# Mutational analysis of a nanobody designed against a DUF3783 protein

The site on the DUF3783 domain-containing protein from Lachnospiraceae posed a problem of mixed chemistry. Nonpolar side chains from its strands and helices lay among glutamates, lysine and arginines, so a binder had to cover hydrophobic surface while accommodating charges that are costly to remove from water.

Target sequence: MSKNDGEIVLLFGFEEQQLKAVQMVLYLQQITGRCVAKQAYGMPLKLLAAKEEPLCLAPSDMRELDGQMIVFAGLSGEKLERTLALLRANPACGKIPYKAVLTQTNQEWNAYALLDELKREHAAMHGRTGD

Starting nanobody (VHH) sequence: QVQLVESGGGLVQPGGSLRLSCAASGFSIGIGIMGWYRQAPGKQRELVARFYNGSIPNYADSVKGRFTISGDNAKNTVYLQMNSLKPEDTAVYYCNAAEGYDIDLDEEYYYWGQGTQVTVSS

The two are predicted to dock like this:
């Protein structure tokens, strides 16, 4: 099994108890879980997922994040699916409505931009069915 | 309207190769989840390969090392390269896809093609 140096999961908007449960799942899968502080929400996602954390903060965008989000970086599809299954199976992990993988396109975005896009996608899918 | 159209199926001898194509229209394959499934006569549809944009593909154990899923964003097409084919690979092959960055969607939000037949026989 290859070592998981590039396997990073970014965690946005978690409360302490839920965060601990999610981090335990990631730890047991040998995945680095990073709880992203709000001071970093404006940074490009690729920097938040970098193996070596650069010191580069943009303090001008200190807003709260209106929602919860997980971003998976560097996982194999098999490990990604296993991790998703484990998160769903653990009630302490709760419902996590927005999950994405880091891509060539979205890696240049910040957390606000990605969450806004996930919300748009979610609304488009459910707007036809009426929630 | 979103369409997925599979092609490239056919009759091939054991040990042979085929390349399936799944041409997408009405959305971009550069974002989202793409997959290949197959259904043999009298059996339920099963996953063959799934590709999450940004991740290494996931394969069914029965095809690992023999099949490769890939995409060509310029042609908006997903491929399944099938090598070392066996009679057990005989099935109708279906492409499916979900557009967007959300990777944990219910199956009702996926689009499906109509399928292409692969027959591996002497």

All structures and effects on binding were computed from a model of the interface, not measured. Residues are numbered sequentially along each chain, without an antibody numbering scheme. Each mutant was made from and compared with the current lead, initially the starting design.

## 1. D102S

D102S was evaluated for its effect on binding, and the prediction was strongly favorable. In CDR3, D102 had hydrogen-bonded to target E121 through its backbone alone. Serine kept that bond and added one from its hydroxyl, while the backbone of binder Y109 gained a bond to target R128. Replacing a carboxylate beside a glutamate with a small donor probably also relieved repulsion. The mutant became the current lead.

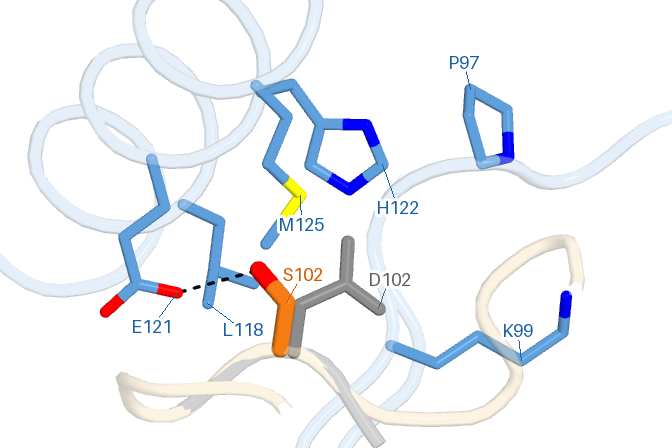
D102S near target K99, E121 and M125, with the old side chain gray, the new one orange and target residues blue. Only one of the repeated predictions is pictured each time, with dashes for its possible hydrogen bonds; the description keeps to bonds found in a majority of the models.

## 2. I29T

The I29T mutant was expected to bind on par with the current lead. This CDR1 position had made no consistent contact, and threonine only grazed target E117 and E121. Nearby CDR2 contacts were rearranged without evident benefit, and the mutation was not kept.

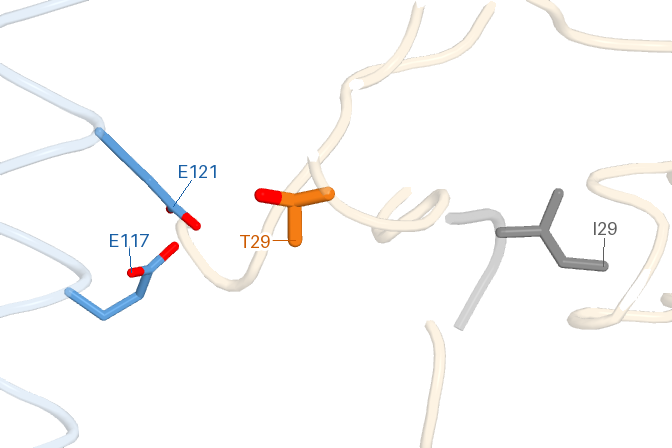
I29T near target E117 and E121, with the old binder superposed on the new pose.

## 3. P57A

Modeling suggested that, upon P57A, the binder gained affinity. Both residues lay at the fringe of target G77 and E78, but neighboring binder I56 now rested against target V101. Removing proline's backbone constraint may have let CDR2 settle more comfortably. P57A joined D102S in the current lead.

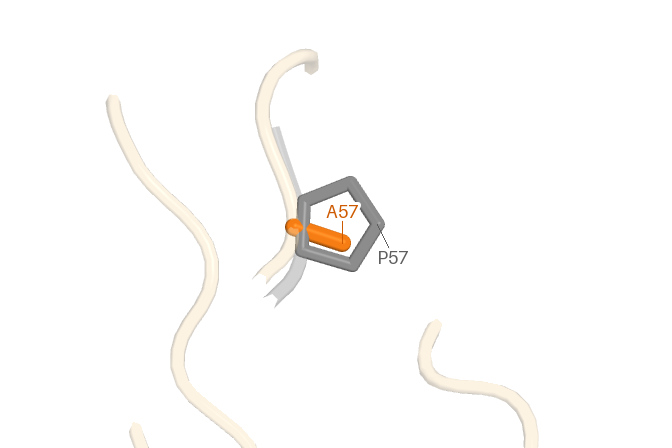
P57A, with no target residue near enough to be drawn.

## 4. L105R

For L105R, the computed effect on binding was unfavorable. The CDR3 leucine had lain against target M125, whereas arginine gave up that contact and only brushed target R88. Binder Y109 also traded contacts with target R128 and T129 for a bond to the M125 backbone. A cation apparently substituted poorly for a nonpolar partner of methionine, and leucine was retained.

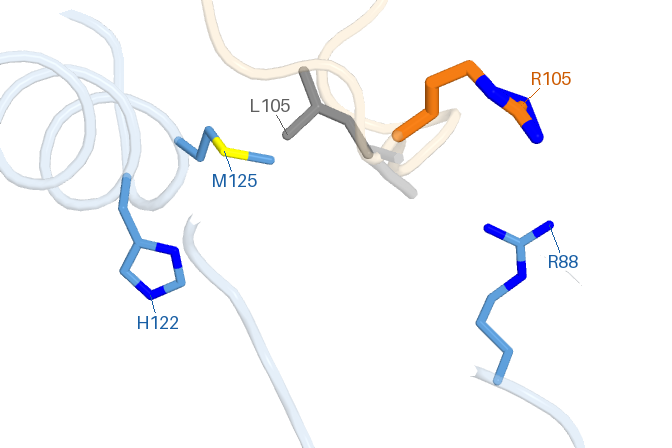
L105R with target R88, H122 and M125.

## 5. G100K

When G100K was evaluated, the prediction for binding was strongly unfavorable. Lysine pressed against target E121, which the CDR3 glycine had scarcely reached, but formed no salt bridge. Meanwhile, binder R50, Y101 and D104 lost packing against target E81, T103 and K99, respectively. The loop may have needed glycine's small size or backbone freedom, and the mutant was discarded.

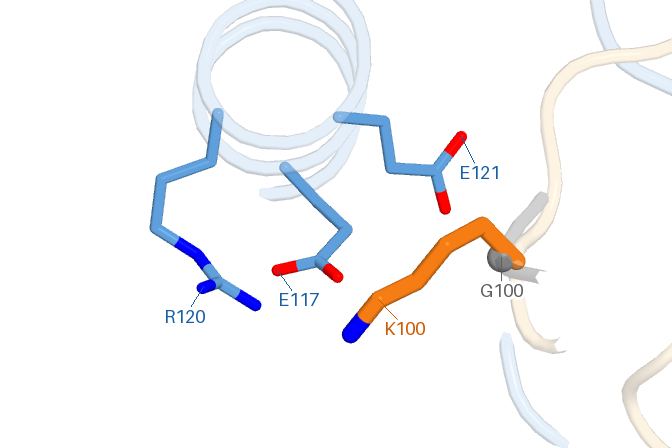
G100K with target E117, R120 and E121.

## 6. N58H+G100R+S102Q

The N58H+G100R+S102Q mutant was expected to bind far more weakly than the current lead. Binder H58 still covered target G77 and E81 but lacked asparagine's hydrogen bonds to E81 and the E78 backbone. Binder Q102 reached target Y98 and gave up serine's side-chain bond to target E121, against which the new arginine lay, much as lysine had. Any of the three could have contributed, and none was kept.

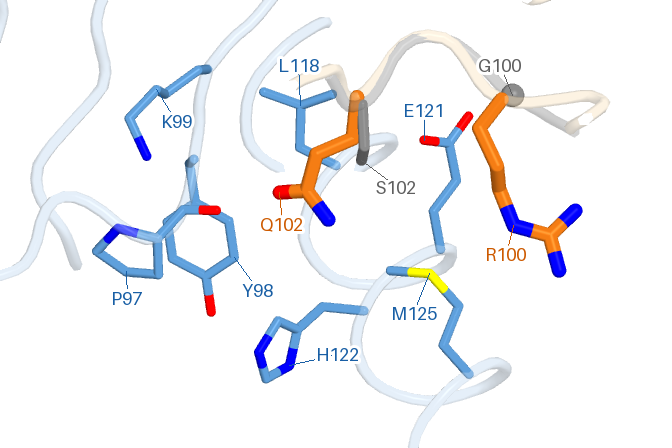
G100R+S102Q with target Y98, K99, E121 and M125.

## 7. D104R

Modeling suggested a large loss of affinity upon D104R. The CDR3 aspartate had formed salt bridges with target R88 and K99 and rested against target L84. Arginine held no lasting contact, the pose shifted, and binder I103 and L105 lost their packing with target L84 and M125. Charge reversal probably turned attraction into repulsion, so aspartate stayed.

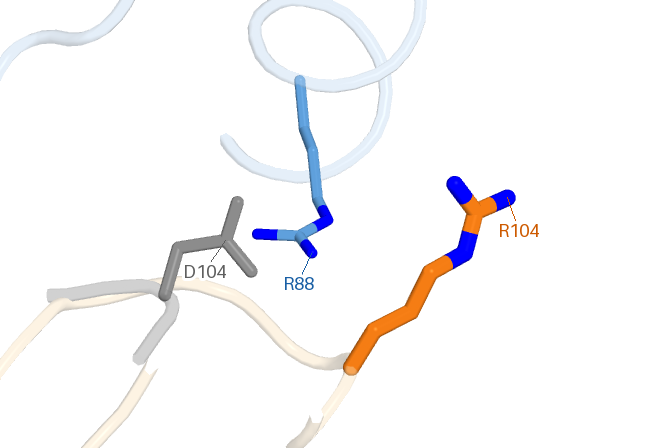
D104R near target R88, with the old binder superposed on the new pose.

## 8. I31G

The predicted effect of I31G on binding was unfavorable. Neither residue at this CDR1 position engaged the target consistently, so direct contacts did not explain the result. An indirect effect was possible, since binder N53 lost contact with target V101 and binder N58 lost its bond to target E81. The current lead was unchanged.

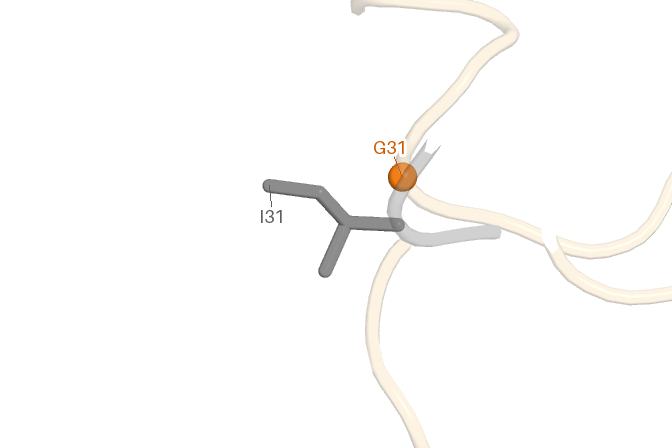
I31G, with no target residue within drawing distance.

## 9. I103W

I103W was assessed, and the computational call on binding was unfavorable. The CDR3 isoleucine had nestled among target F72, L84, K99 and A100, pairing its backbone with that of K99. Tryptophan lost that pairing and lay against target L84, R88 and K99 in a shifted pose, where new CDR1 contacts did not compensate. The indole was probably too bulky for the original position and was not adopted.

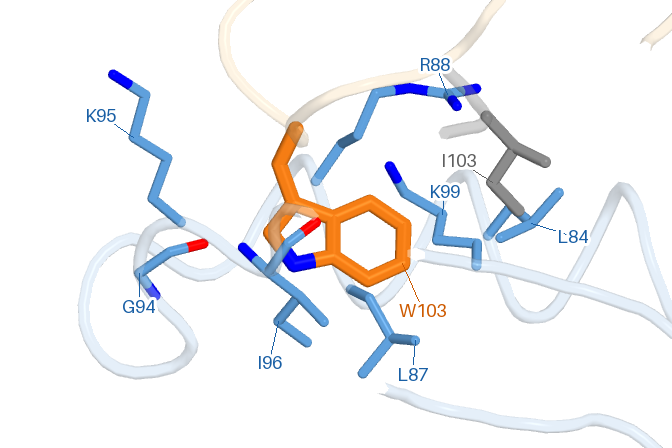
I103W near target L84, R88 and K99, with the old binder superposed on the new pose.

## 10. I29T

Tested again with P57A present, I29T was expected to bind about as well as the current lead. Neither side chain made persistent contact with the target, consistent with a peripheral position, and isoleucine was retained.

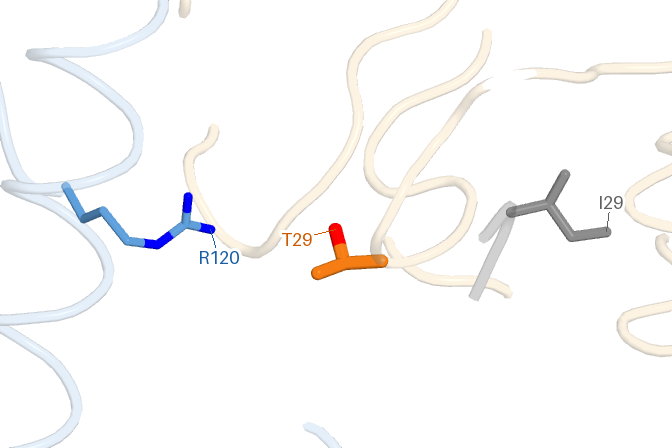
I29T near target R120, with the old binder superposed on the new pose.

## 11. Y101T

Modeling suggested that, upon Y101T, the binder lost affinity. The CDR3 tyrosine had spanned target T103, N106 and W109. Threonine kept the backbone bond to target E121, hydrogen-bonded to target N106 and met target L118, but surrendered the ring's packing. Broad aromatic coverage seemed worth more than the new hydrogen bond, and tyrosine stayed.

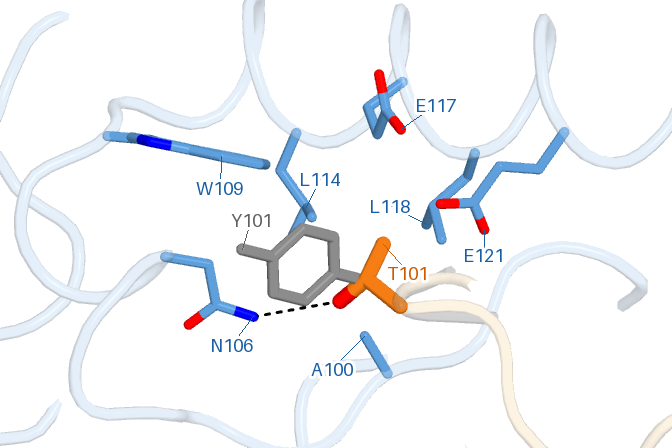
Y101T with target N106, W109, L118 and E121.

## 12. I31G+N53Y+S55R

For I31G+N53Y+S55R, the computed effect on binding was favorable. Binder Y53 lay against target V101 and T103, as asparagine had, while binder R55 skimmed target Q104 and G31 stayed out of contact. Binder I103 replaced I56 against target V101, and binder N58 lost its bond to target E81.

Because I31G alone had been unfavorable, the CDR2 mutations were the likelier source of the gain, perhaps through tyrosine's larger surface, but neither was tested separately. All three were carried into the current lead.

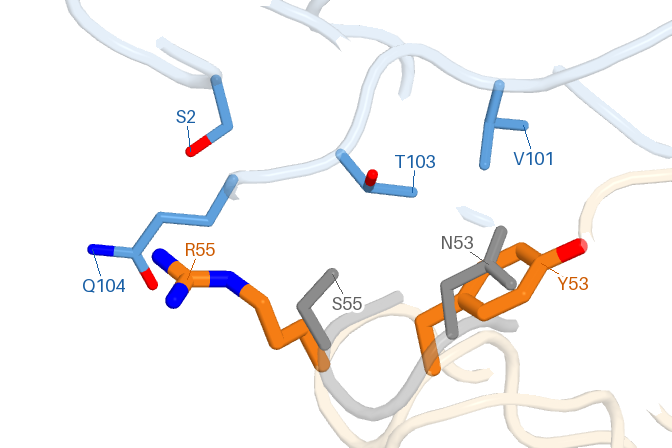
N53Y+S55R with target V101, T103 and Q104.

## 13. Y52D

Evaluation of Y52D gave a strongly unfavorable prediction for binding. The CDR2 tyrosine had covered target L80 and E81 and hydrogen-bonded to the latter. Aspartate made only glancing contact with target V101 and T103, and binder Y53 lost its packing against both. Losing the ring and introducing a negative charge near an acidic helix probably both mattered. The mutant was discarded.

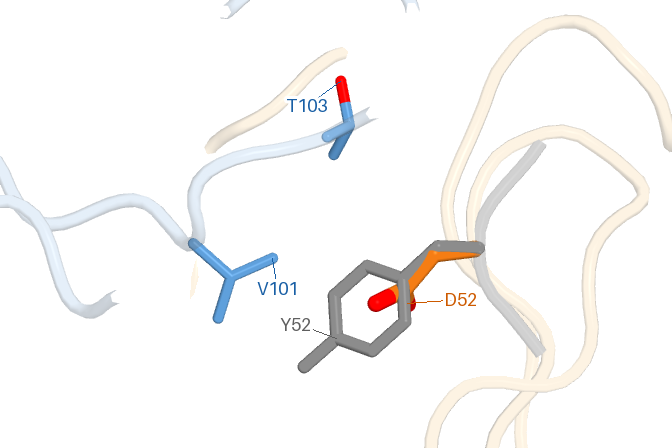
Y52D near target V101 and T103, with the old binder superposed on the new pose.

## 14. R55E+N58Y+Y101F

The R55E+N58Y+Y101F mutant was expected to bind comparably to the current lead. Binder E55 remained at the edge of target Q104, and binder Y58 exchanged a bond to the backbone of target E78 for packing against that residue. Binder F101 kept target N106, W109 and E117 while trading T103 for T105. This suggested that the hydroxyl of binder Y101 was dispensable, although opposing effects could have cancelled. None was carried forward.

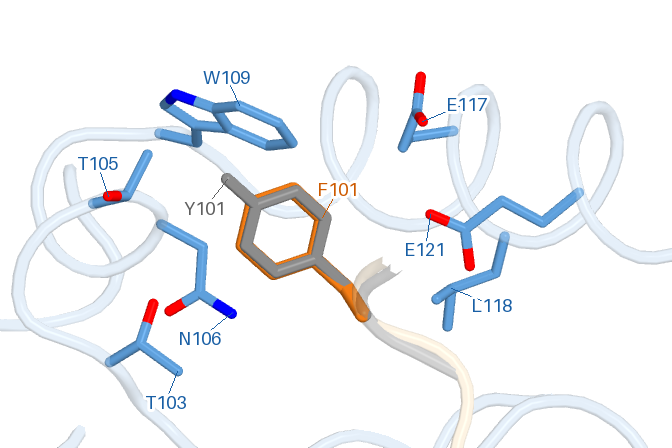
Y101F with target T103, T105, N106, W109 and E117.

## 15. G100A+S102N+L105Q

Modeling suggested that affinity fell sharply upon G100A+S102N+L105Q. Binder N102 bonded to the backbone of target P97 and lost serine's side-chain bond to target E121. Binder Q105 still met target M125, now with a polar side chain, and binder A100 remained marginal to target E121. The lost bond, added polarity and removal of glycine were all plausible causes that could not be separated. The mutations were set aside.

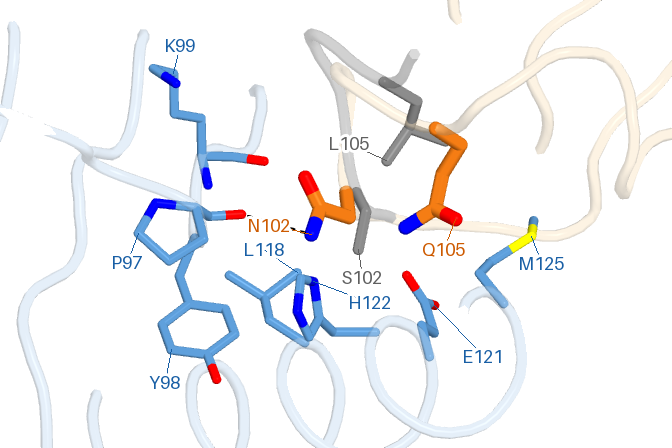
S102N+L105Q with target P97, E121 and M125.

## 16. I103L

The predicted effect of I103L on binding was unfavorable. Leucine preserved contacts with target F72, L84, K99, A100 and V101, including the backbone pairing. However, adjacent binder D104 lost its salt bridge to target R88 and its contact with target L84. Moving the side-chain branch may have displaced this neighbor, and isoleucine was retained.

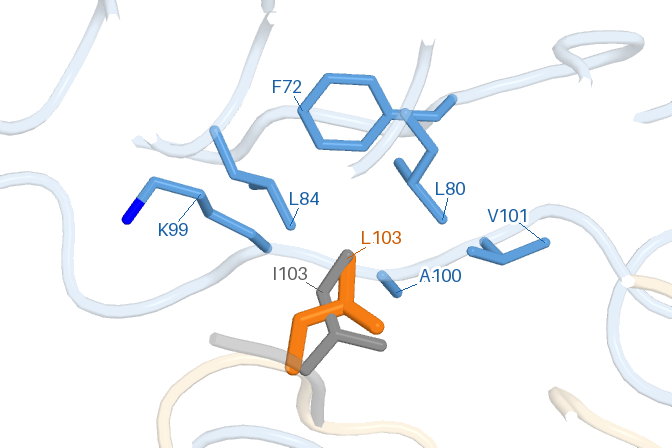
I103L with target F72, L84, K99, A100 and V101.

## The final design and the requirements of the site

The best design overall was mutant 12, which carried I31G+N53Y+S55R+P57A+D102S. Its interface was modeled with confidence, and it was predicted to bind far better than the starting nanobody.

Final sequence: QVQLVESGGGLVQPGGSLRLSCAASGFSIGGGIMGWYRQAPGKQRELVARFYYGRIANYADSVKGRFTISGDNAKNTVYLQMNSLKPEDTAVYYCNAAEGYSIDLDEEYYYWGQGTQVTVSS

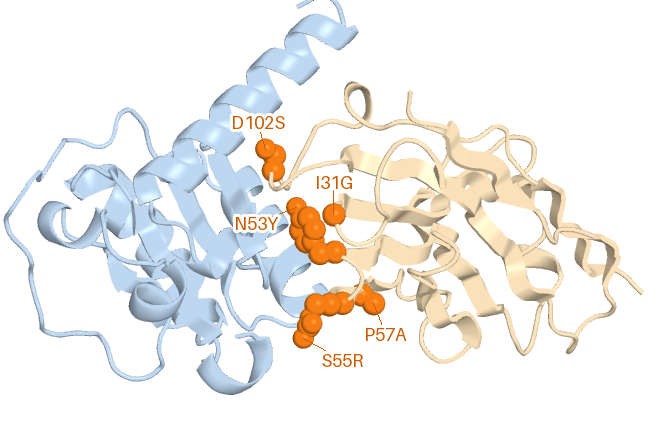
The final complex, with the target pale blue, the binder pale orange and side chains that differ from the start shown as orange spheres.

The predictions favored a CDR3 that matched the target's chemistry residue by residue. They called for an aromatic ring at binder position 101 against target N106 and W109, and a small hydrogen-bond donor, serine, at 102 beside target E121. Isoleucine at 103 suited the nonpolar patch around target F72 and L84, aspartate at 104 paired with target R88 and K99, and leucine at 105 covered target M125. Binder Y109 and Y111 extended the interface toward target H126 and R128, although neither was varied.

In CDR2, the models favored Y52 against target L80 and E81, alanine over proline at 57 and, less certainly, Y53 over target V101 and T103. Binder R50 and framework K64, also unvaried, supplied salt bridges to target E81 and E78. The predictions argued against acidic residues at binder positions 52 and 102, arginine at 104 or 105, loss of the ring at 101, and a larger or differently branched side chain at 103. They also favored keeping glycine at 100, since every mutant that replaced it fared much worse, though only lysine was tested alone.